# A nanobody interface on a DUF4440 domain-containing protein

This site posed a mixed chemical problem: a binder had to cover nonpolar side chains on adjoining helices while accommodating nearby glutamates and the polar backbone of a strand. The target was a DUF4440 domain-containing protein from the Telluria group. Every structure and binding verdict here came from computation rather than experiment.

Target sequence: MDVQANVNVVKQCYDAFQKGDIASLKSYFDEDISWELPAVPGVDFTGRRHGSARVMEFFEKMGAAQEVNVFEPMEFIAQGSRVVVLGHYAFTVRATGKQFASDWAHIFTVRDGKVTALREFFDTHVAEAAYR

Starting nanobody: EVQLVESGGGVVQPGGSLRLSCAASGFAFGNYFMYWYRQAAGIERELIASIGFLGGTDYVDSVKGRFTISRDNSENTMYLQMNSLRAEDTGLYYCAARPIFVVGPGEKNGYWGQGTLVTVSS

Backbone model:
Amino acid sequence: MDVQANVNVVKQCYDAFQKGDIASLKSYFDEDISWELPAVPGVDFTGRRHGSARVMEFFEKMGAAQEVNVFEPMEFIAQGSRVVVLGHYAFTVRATGKQFASDWAHIFTVRDGKVTALREFFDTHVAEAAYR
Amino acid sequence: EVQLVESGGGVVQPGGSLRLSCAASGFAFGNYFMYWYRQAAGIERELIASIGFLGGTDYVDSVKGRFTISRDNSENTMYLQMNSLRAEDTGLYYCAARPIFVVGPGEKNGYWGQGTLVTVSS
């Protein structure tokens, strides 16, 4: 099923992320991928990015700025080219030592075995507070 | 088997220069943040420089402008160019590697070399 294949691509992305396997993670991204997070004031890797090279810069900046304490994709909802994942994470901001946690949603678009778009929603208030 | 092997330490006069190398094997070097730490006798190790997998760098204030961290992913090697060396730079220099993401309480999963000694004396 195309839908199940799309879900499997997303699960493979999460597996690569959790293992720190950046090369595999990049291999699942379309070269022209759209990457959207809500902008958080004072957090320069949030907001919108375009292209897989810019997404790799996002991962470098996030890895440098935050320790990943918890990362739990929990519910997968898929239809057509869309895969929506509901989950929870917690991070420690390295510069401040403060932790934040949020439920989140990831909205993926998957075409021809590649992620062509990600849009994320999370609690920007708790994230901003942890960066201060 | 994961290995980090430092080299390039030695005895040098104040104001001198040294270039340290850290050769890595047994892991996907390009997926890792790399670090230099130093340890003076009787003191805890201190982080002095870091470099991300795309080459983004950071330094503690005491070495800014004097030390340059770099990496060559095709050679699986990280370097530390140390210029304008001072007596207080004397110590054991360790390289360390951390995967970009390690999920879990407290980020601790990393690899360490055994260190290379730098002595700055007249």
């Amino acid at each position: 099923m195309d839908v199940q294949a799309n879900v499997n691509v997303v699960k493979q992305c999460y597996d690569a992320f959790q293992k720190g396997d950046i090369a595999s993670l990049k291999s699942y991204f379309d070269e022209d991928i759209s990457w959207e997070l809500p902008a958080v004031p004072g957090v320069d890797f949030t907001g919108r990015r375009h292209g897989s090279a810019r997404v790799m810069e996002f991962f470098e900046k996030m890895g440098a700025a935050q320790e990943v304490n918890v990362f739990e994709p929990m519910e997968f909802i898929a239809q057509g080219s869309r895969v929506v994942v509901l989950g929870h994470y917690a991070f420690t901001v390295r510069a401040t030592g403060k932790q934040f946690a949020s439920d989140w949603a990831h909205i993926f678009t998957v075409r021809d075995g590649k992620v062509t778009a990600l849009r994320e929603f999370f609690d920007t208030h708790v994230a901003e507070a942890a960066y201060r | 088997e994961v290995q980090l092997v430092e080299s390039g330490g030695g005895v040098v006069q104040p104001g001198g220069s040294l270039r340290l190398s850290c050769a890595a094997s047994g892991f996907a070097f390009g997926n890792y943040f790399m670090y230099w730490y130093r340890q003076a006798a009787g003191i805890e190790r201190e982080l002095i420089a870091s470099i991300g997998f795309l080459g983004g760098t950071d330094y503690v204030d005491s070495v800014k402008g004097r030390f340059t961290i770099s990496r060559d992913n095709s050679e699986n090697t990280m370097y530390l160019q140390m210029n304008s060396l001072r007596a207080e730079d004397t110590g054991l220099y360790y390289c360390a590697a951390r995967p970009i993401f390690v999920v879990g309480p407290g980020e601790k999963n990393g690899y360490w070399g055994q260190g290379t000694l730098v002595t700055v004396s007249s």

Residues are numbered sequentially along each chain, not by an antibody convention. In the starting model, the binder's CDR1 and CDR2 lay around target I22 and E60, while CDR3 reached from target F17, F59 and M62 to the strand carrying V68. Each mutant was compared with its parent, the best design at that point.

## The helical face and its borders

N31Y with F53W on the binder was a probable large impairment, according to the prediction. In the parent, binder N31 hydrogen-bonded to the backbone of target I22, and binder F53 rested against target I22, F59 and E60. The larger rings may have crowded this surface, but the mutant could not be placed reliably and neither mutation was isolated.

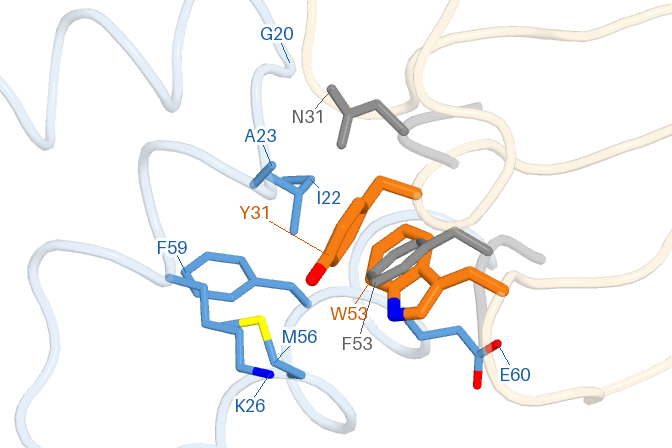
Binder N31Y and F53W near target I22, F59 and E60, with old side chains gray, new ones orange and target residues blue. Dashes in these pictures mark polar contacts in a single prediction; only those that persist from model to model count as bonds in the text.

Applied to the parent, N31K and F33Q were predicted to disfavor binding strongly. Binder F33 had covered target E60, G63 and A64, where the small residues leave room for a flat ring. Flexible, polar glutamine may have covered this less well, and lysine may not have reproduced the hydrogen bond of binder N31. No dependable pose emerged to check either idea.

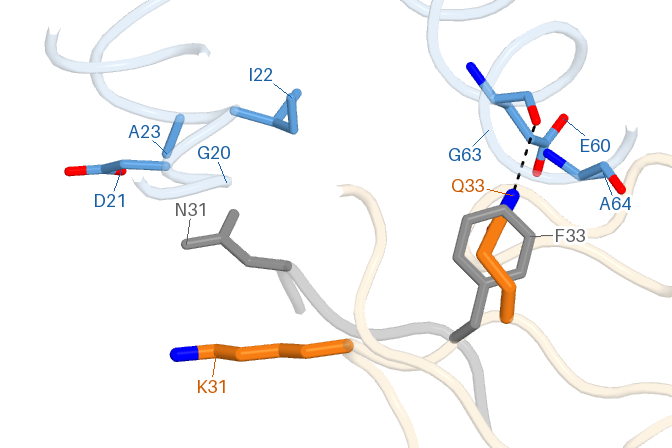
Binder N31K and F33Q with target D21, I22, E60, G63 and A64.

Introducing F53L and F101Y into the binder greatly decreased its predicted affinity. Both phenylalanines had touched target F59, and binder F101 also met target F17, G20 and M62. Leucine offers less surface, while tyrosine would bring a hydroxyl into largely nonpolar surroundings. Either could have mattered, as the mutant's placement was uncertain.

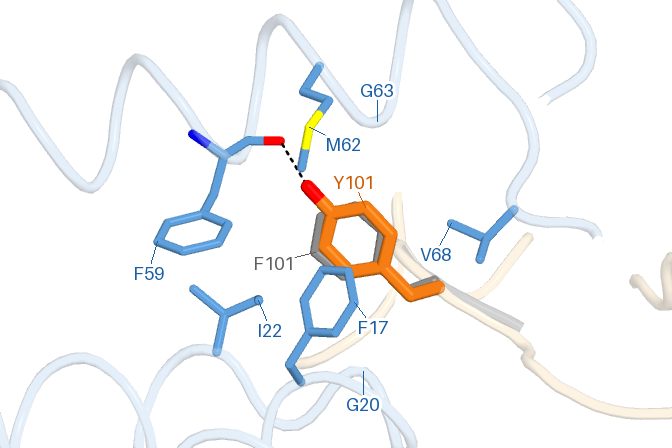
Binder F101Y among target F17, G20, F59 and M62.

For F53R with V102L, the computed verdict was a severe impairment. Binder V102 had only grazed target V68, whereas arginine replaced a ring seated on target I22 and F59. A charge seems ill suited to that spot, even beside target E60, although no trustworthy pose separated the two effects.

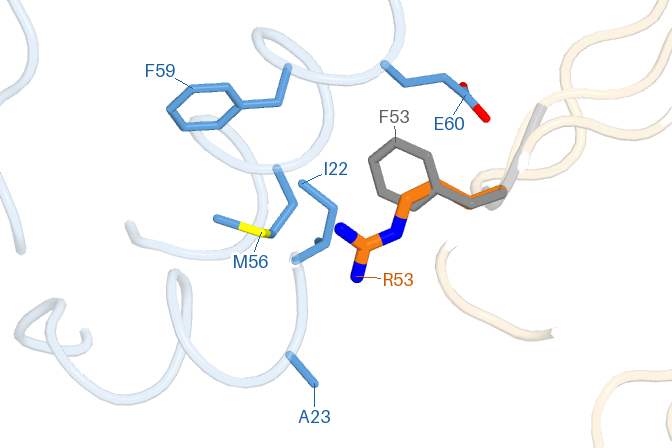
Binder F53R, laid onto the parent's pose, near target I22, F59 and E60.

On the same parent, N31F and V103L disfavored binding in the model. Binder F31 lay against target I22 and A23 but could not make asparagine's hydrogen bond. Binder V103 had contacted target Q18, V68, V70 and F71; leucine merely brushed V68, and binder G104 lost its backbone bond to target N69. The longer side chain may have pushed the loop off the strand.

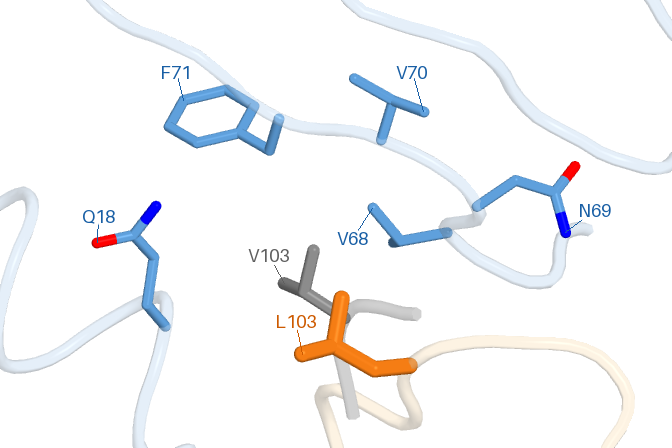
Binder V103L beside target Q18, V68, N69, V70 and F71.

Introducing F33I and L54D sharply lowered the expected affinity and left the binding mode unresolved. Binder L54 had lain along target M56, E57 and E60, so aspartate would have put a negative charge beside two glutamates. Repulsion is plausible, but so is a cost from removing the binder's ring over target G63 and A64.

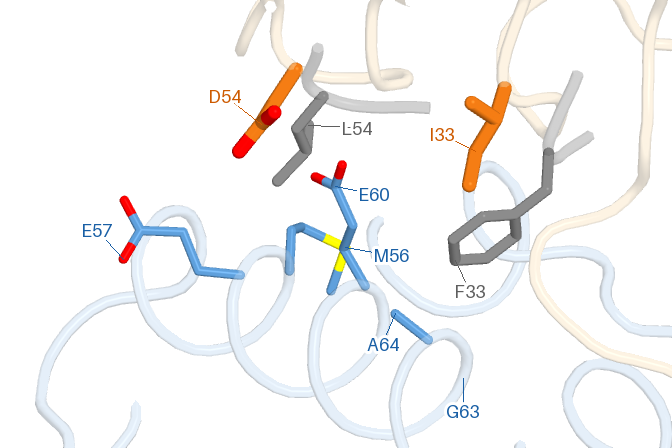
Binder F33I and L54D with target M56, E57, E60, G63 and A64.

G56K with I100E was modelled as a large impairment. Binder G56 had made only glancing contact with target E60, while binder I100 sat against target G20, I22 and F59. Burying a carboxylate there would probably be costly, though the complex was too uncertain to exclude an effect of the lysine.

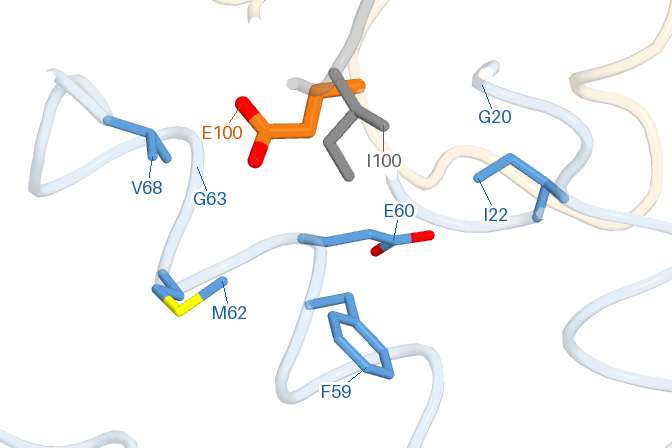
Binder I100E near target G20, I22, F59 and E60.

## The strand edge and the acidic helix

Applied alone, E107R was predicted to disfavor binding. Binder E107 had formed a salt bridge with target R94 while lying against the like-charged target E67. Arginine did not take up E67 as a partner or hold any other contact, and binder G104 lost its backbone bond to target V68. The salt bridge may have helped position this version of the loop.

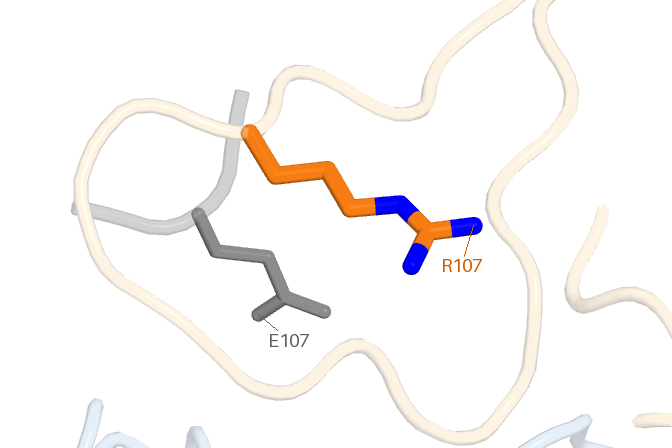
Binder E107R, with the parent laid onto the new pose and no target residue near enough to draw.

Introducing V103G increased the binder's predicted affinity. Valine's nonpolar contacts disappeared, as did the backbone bonds from binder G104 to target V68 and N69. In exchange, the binder's G103 backbone hydrogen-bonded to target E67 and R94, its F101 backbone paired with that of target V68, and its G56 backbone bonded to target E60. Glycine probably let the loop settle differently against the strand. This mutant became the parent.

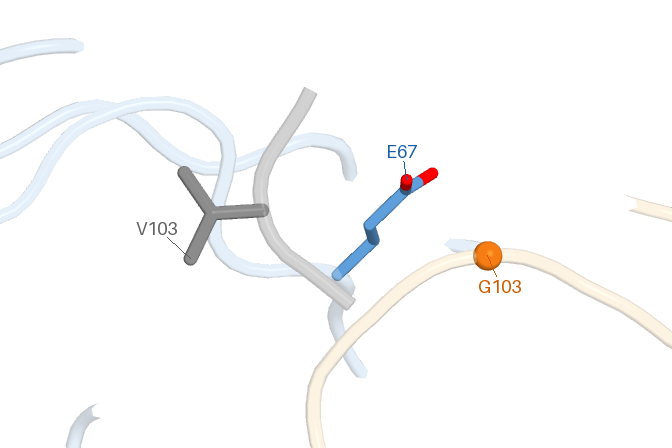
Binder V103G near target E67, with the previous binder laid onto the new pose.

L54I with G104K was a probable improvement in modelled binding. Binder I54 kept leucine's contacts with target M56, E57 and E60, including the backbone hydrogen bond, and binder position 104 had no lasting contact before or after. The contacts did not explain the gain. Both mutations were carried forward.

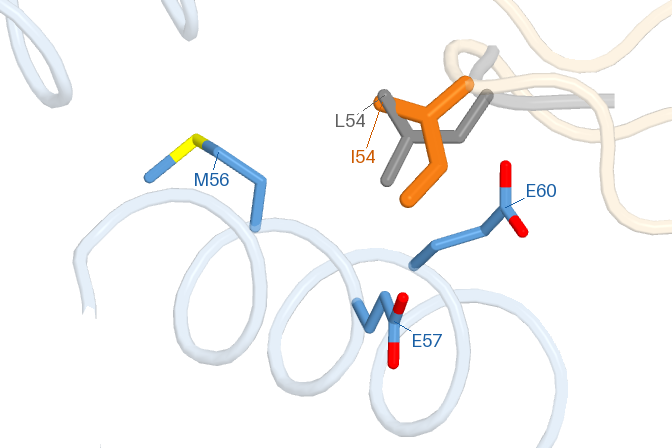
Binder L54I against target M56, E57 and E60.

## CDR3 and the nonpolar patch

Applied to this new parent, I100W and E107D strongly disfavored binding in the prediction. Binder I100 had by now touched only target I22. Tryptophan spread across target F17, G20, I22, F59 and M62 and hydrogen-bonded to the G20 backbone, but binder F101 lost target I22, F59 and M62. The neighboring rings apparently competed for one patch. Binder position 107 had no steady partner in either design.

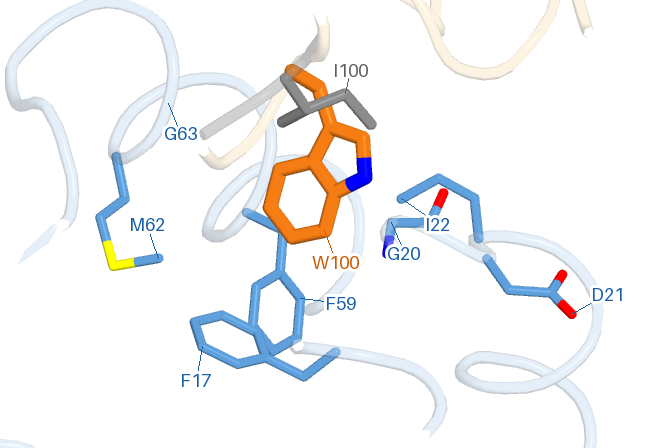
Binder I100W among target F17, G20, I22, F59 and M62.

Introducing F33D and R98K greatly reduced the computed affinity, and no credible pose remained. Aspartate replaced a binder ring next to target E60, inviting repulsion. Binder R98 had hydrogen-bonded to the backbone of target G63, despite the nearby positive charge of target R94, and the shorter lysine might not have reached. Their contributions could not be separated.

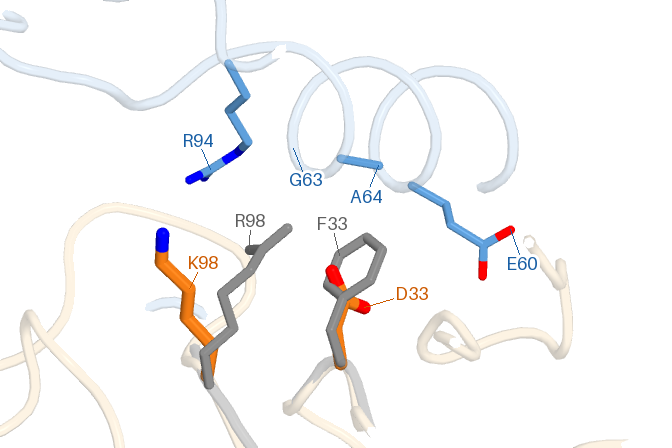
Binder F33D and R98K with target E60, G63, A64 and R94.

G56H with I100W came out as a predicted impairment. Binder H56 preserved the backbone bond to target E60. Binder W100 again covered the nonpolar patch, this time reaching target G63, while binder F101 left target F17, I22 and F59 for K19. Tryptophan's new contacts again seemed to come at its neighbor's expense.

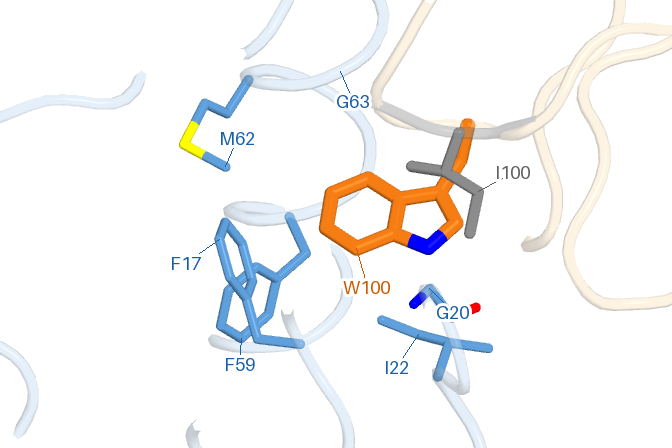
Binder I100W with target F17, G20, I22, F59, M62 and G63.

Applied to the parent by itself, I100W was predicted to disfavor binding heavily. The indole met target F17, G20, I22 and F59 and bonded to the G20 backbone. However, binder F101 lost target G20 and I22, and binder R98 lost its bond to target G63. On this parent, the disturbance to the loop apparently outweighed the added coverage.

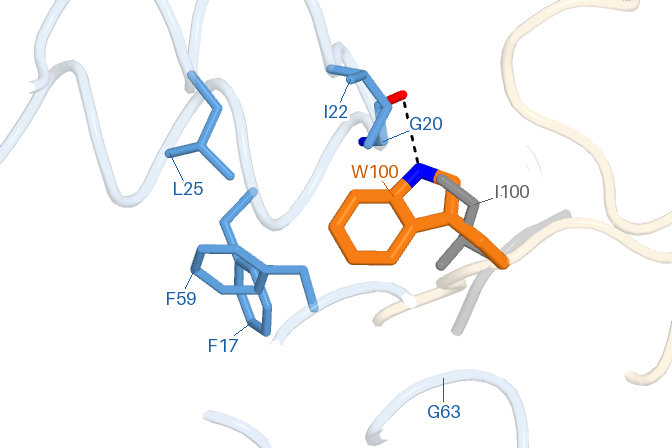
Binder I100W near target F17, G20, I22, L25 and F59.

Introducing P99L decreased the modelled affinity. Binder P99 had no persistent target contact, and leucine only skimmed target K19 and G20. Because proline restricts the backbone, its removal may have loosened the loop with little gained in return.

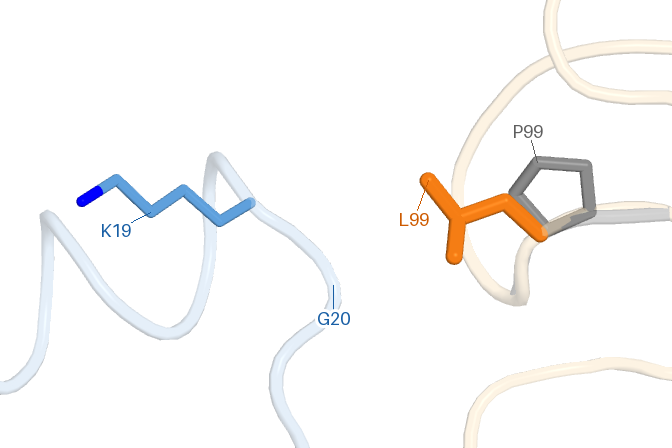
Binder P99L beside target K19 and G20.

F53K with I100M gave a large computed impairment and no reliable placement. Both original binder residues had touched target I22. Methionine remains nonpolar but is more flexible than isoleucine, while lysine removed the ring against target F59. Every replacement of binder F53 fared badly, suggesting a close fit, although each came with a second mutation.

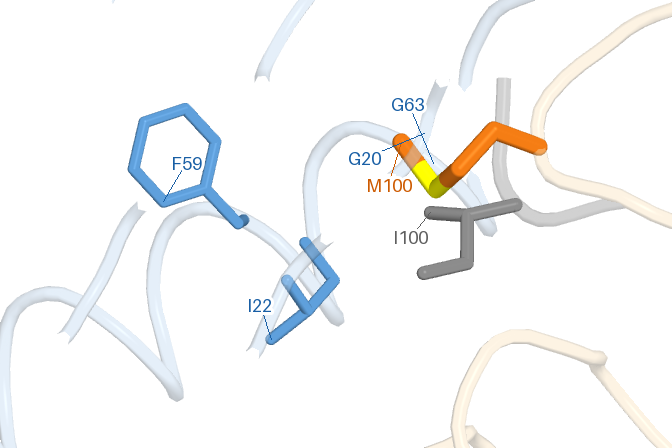
Binder I100M, laid onto the parent's pose, near target G20, I22, F59 and G63.

Applied together, I100W and V102T were predicted to favor binding. Binder W100 covered the nonpolar patch and bonded to the target G20 backbone, while binder F101 shifted toward target K19, much as in the G56H combination. The distinguishing contact was a hydrogen bond from binder T102 to target E67, which valine had only grazed. Threonine has nearly valine's shape but carries a hydroxyl, and this may have secured the rearranged loop. Since I100W alone had fared badly on the same parent, V102T made the difference in that setting; it was never tried alone. This mutant became the parent.

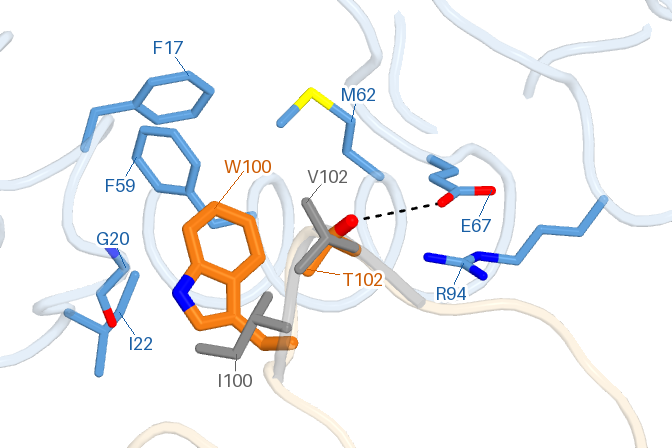
Binder I100W and V102T with target F17, G20, F59, M62, E67 and R94.

Introducing E107D and G110L lowered the predicted affinity. Binder D107 came against target E67, where glutamate had held no steady contact, and binder position 110 remained unengaged. The loop also rearranged: binder W100 ceded target M62 to binder F101, which left target K19 and G20 and regained F17, and binder G103 bonded to the backbone of target Q18. Charge repulsion or the loss of a flexible glycine could have been responsible.

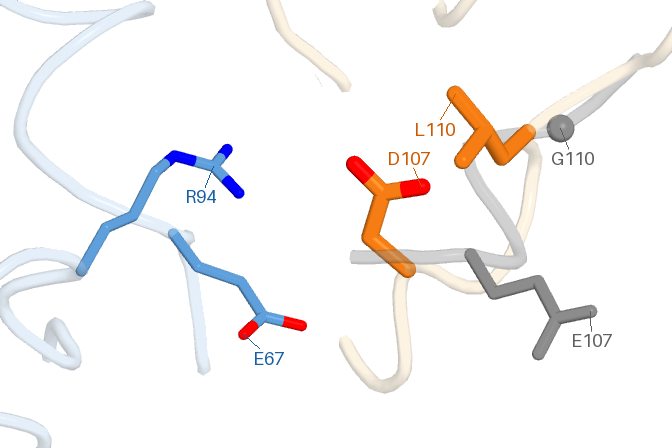
Binder E107D and G110L near target E67 and R94, with the parent laid onto the new pose.

## The whole interface

The best design carried L54I, I100W, V102T, V103G and G104K. Its predicted binding was far better than that of the starting nanobody, and its interface was modelled with confidence.

Final sequence: EVQLVESGGGVVQPGGSLRLSCAASGFAFGNYFMYWYRQAAGIERELIASIGFIGGTDYVDSVKGRFTISRDNSENTMYLQMNSLRAEDTGLYYCAARPWFTGKPGEKNGYWGQGTLVTVSS

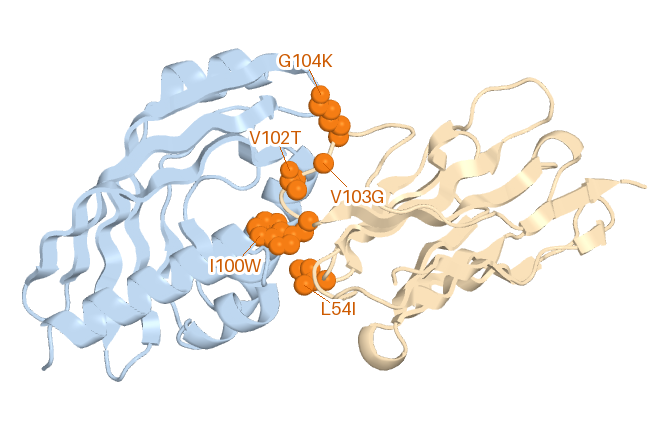
The final complex, with the target pale blue, the binder pale orange and side chains that differ from the start as orange spheres.

On the helices, the predictions favored nonpolar coverage bordered by hydrogen bonds. That meant binder F33 over target G63 and A64, binder F53 on target I22 and F59, and an aliphatic residue at binder position 54 along target M56. The small amide of binder N31 bonded to the target backbone, as did binder R98, and the CDR2 backbone engaged target E60.

In CDR3, they favored proline at position 99 and glycine at 103, whose backbone met target E67 and R94. Binder W100 was favored on the nonpolar patch only together with binder T102, while binder F101 kept its backbone pairing with target V68.

The predictions argued against charged residues at binder positions 33, 53 and 100, aspartate at 54 and leucine at 103, though all of that evidence came from double mutants. They argued more directly against losing binder P99, or adding tryptophan at binder position 100 without the threonine that reached target E67.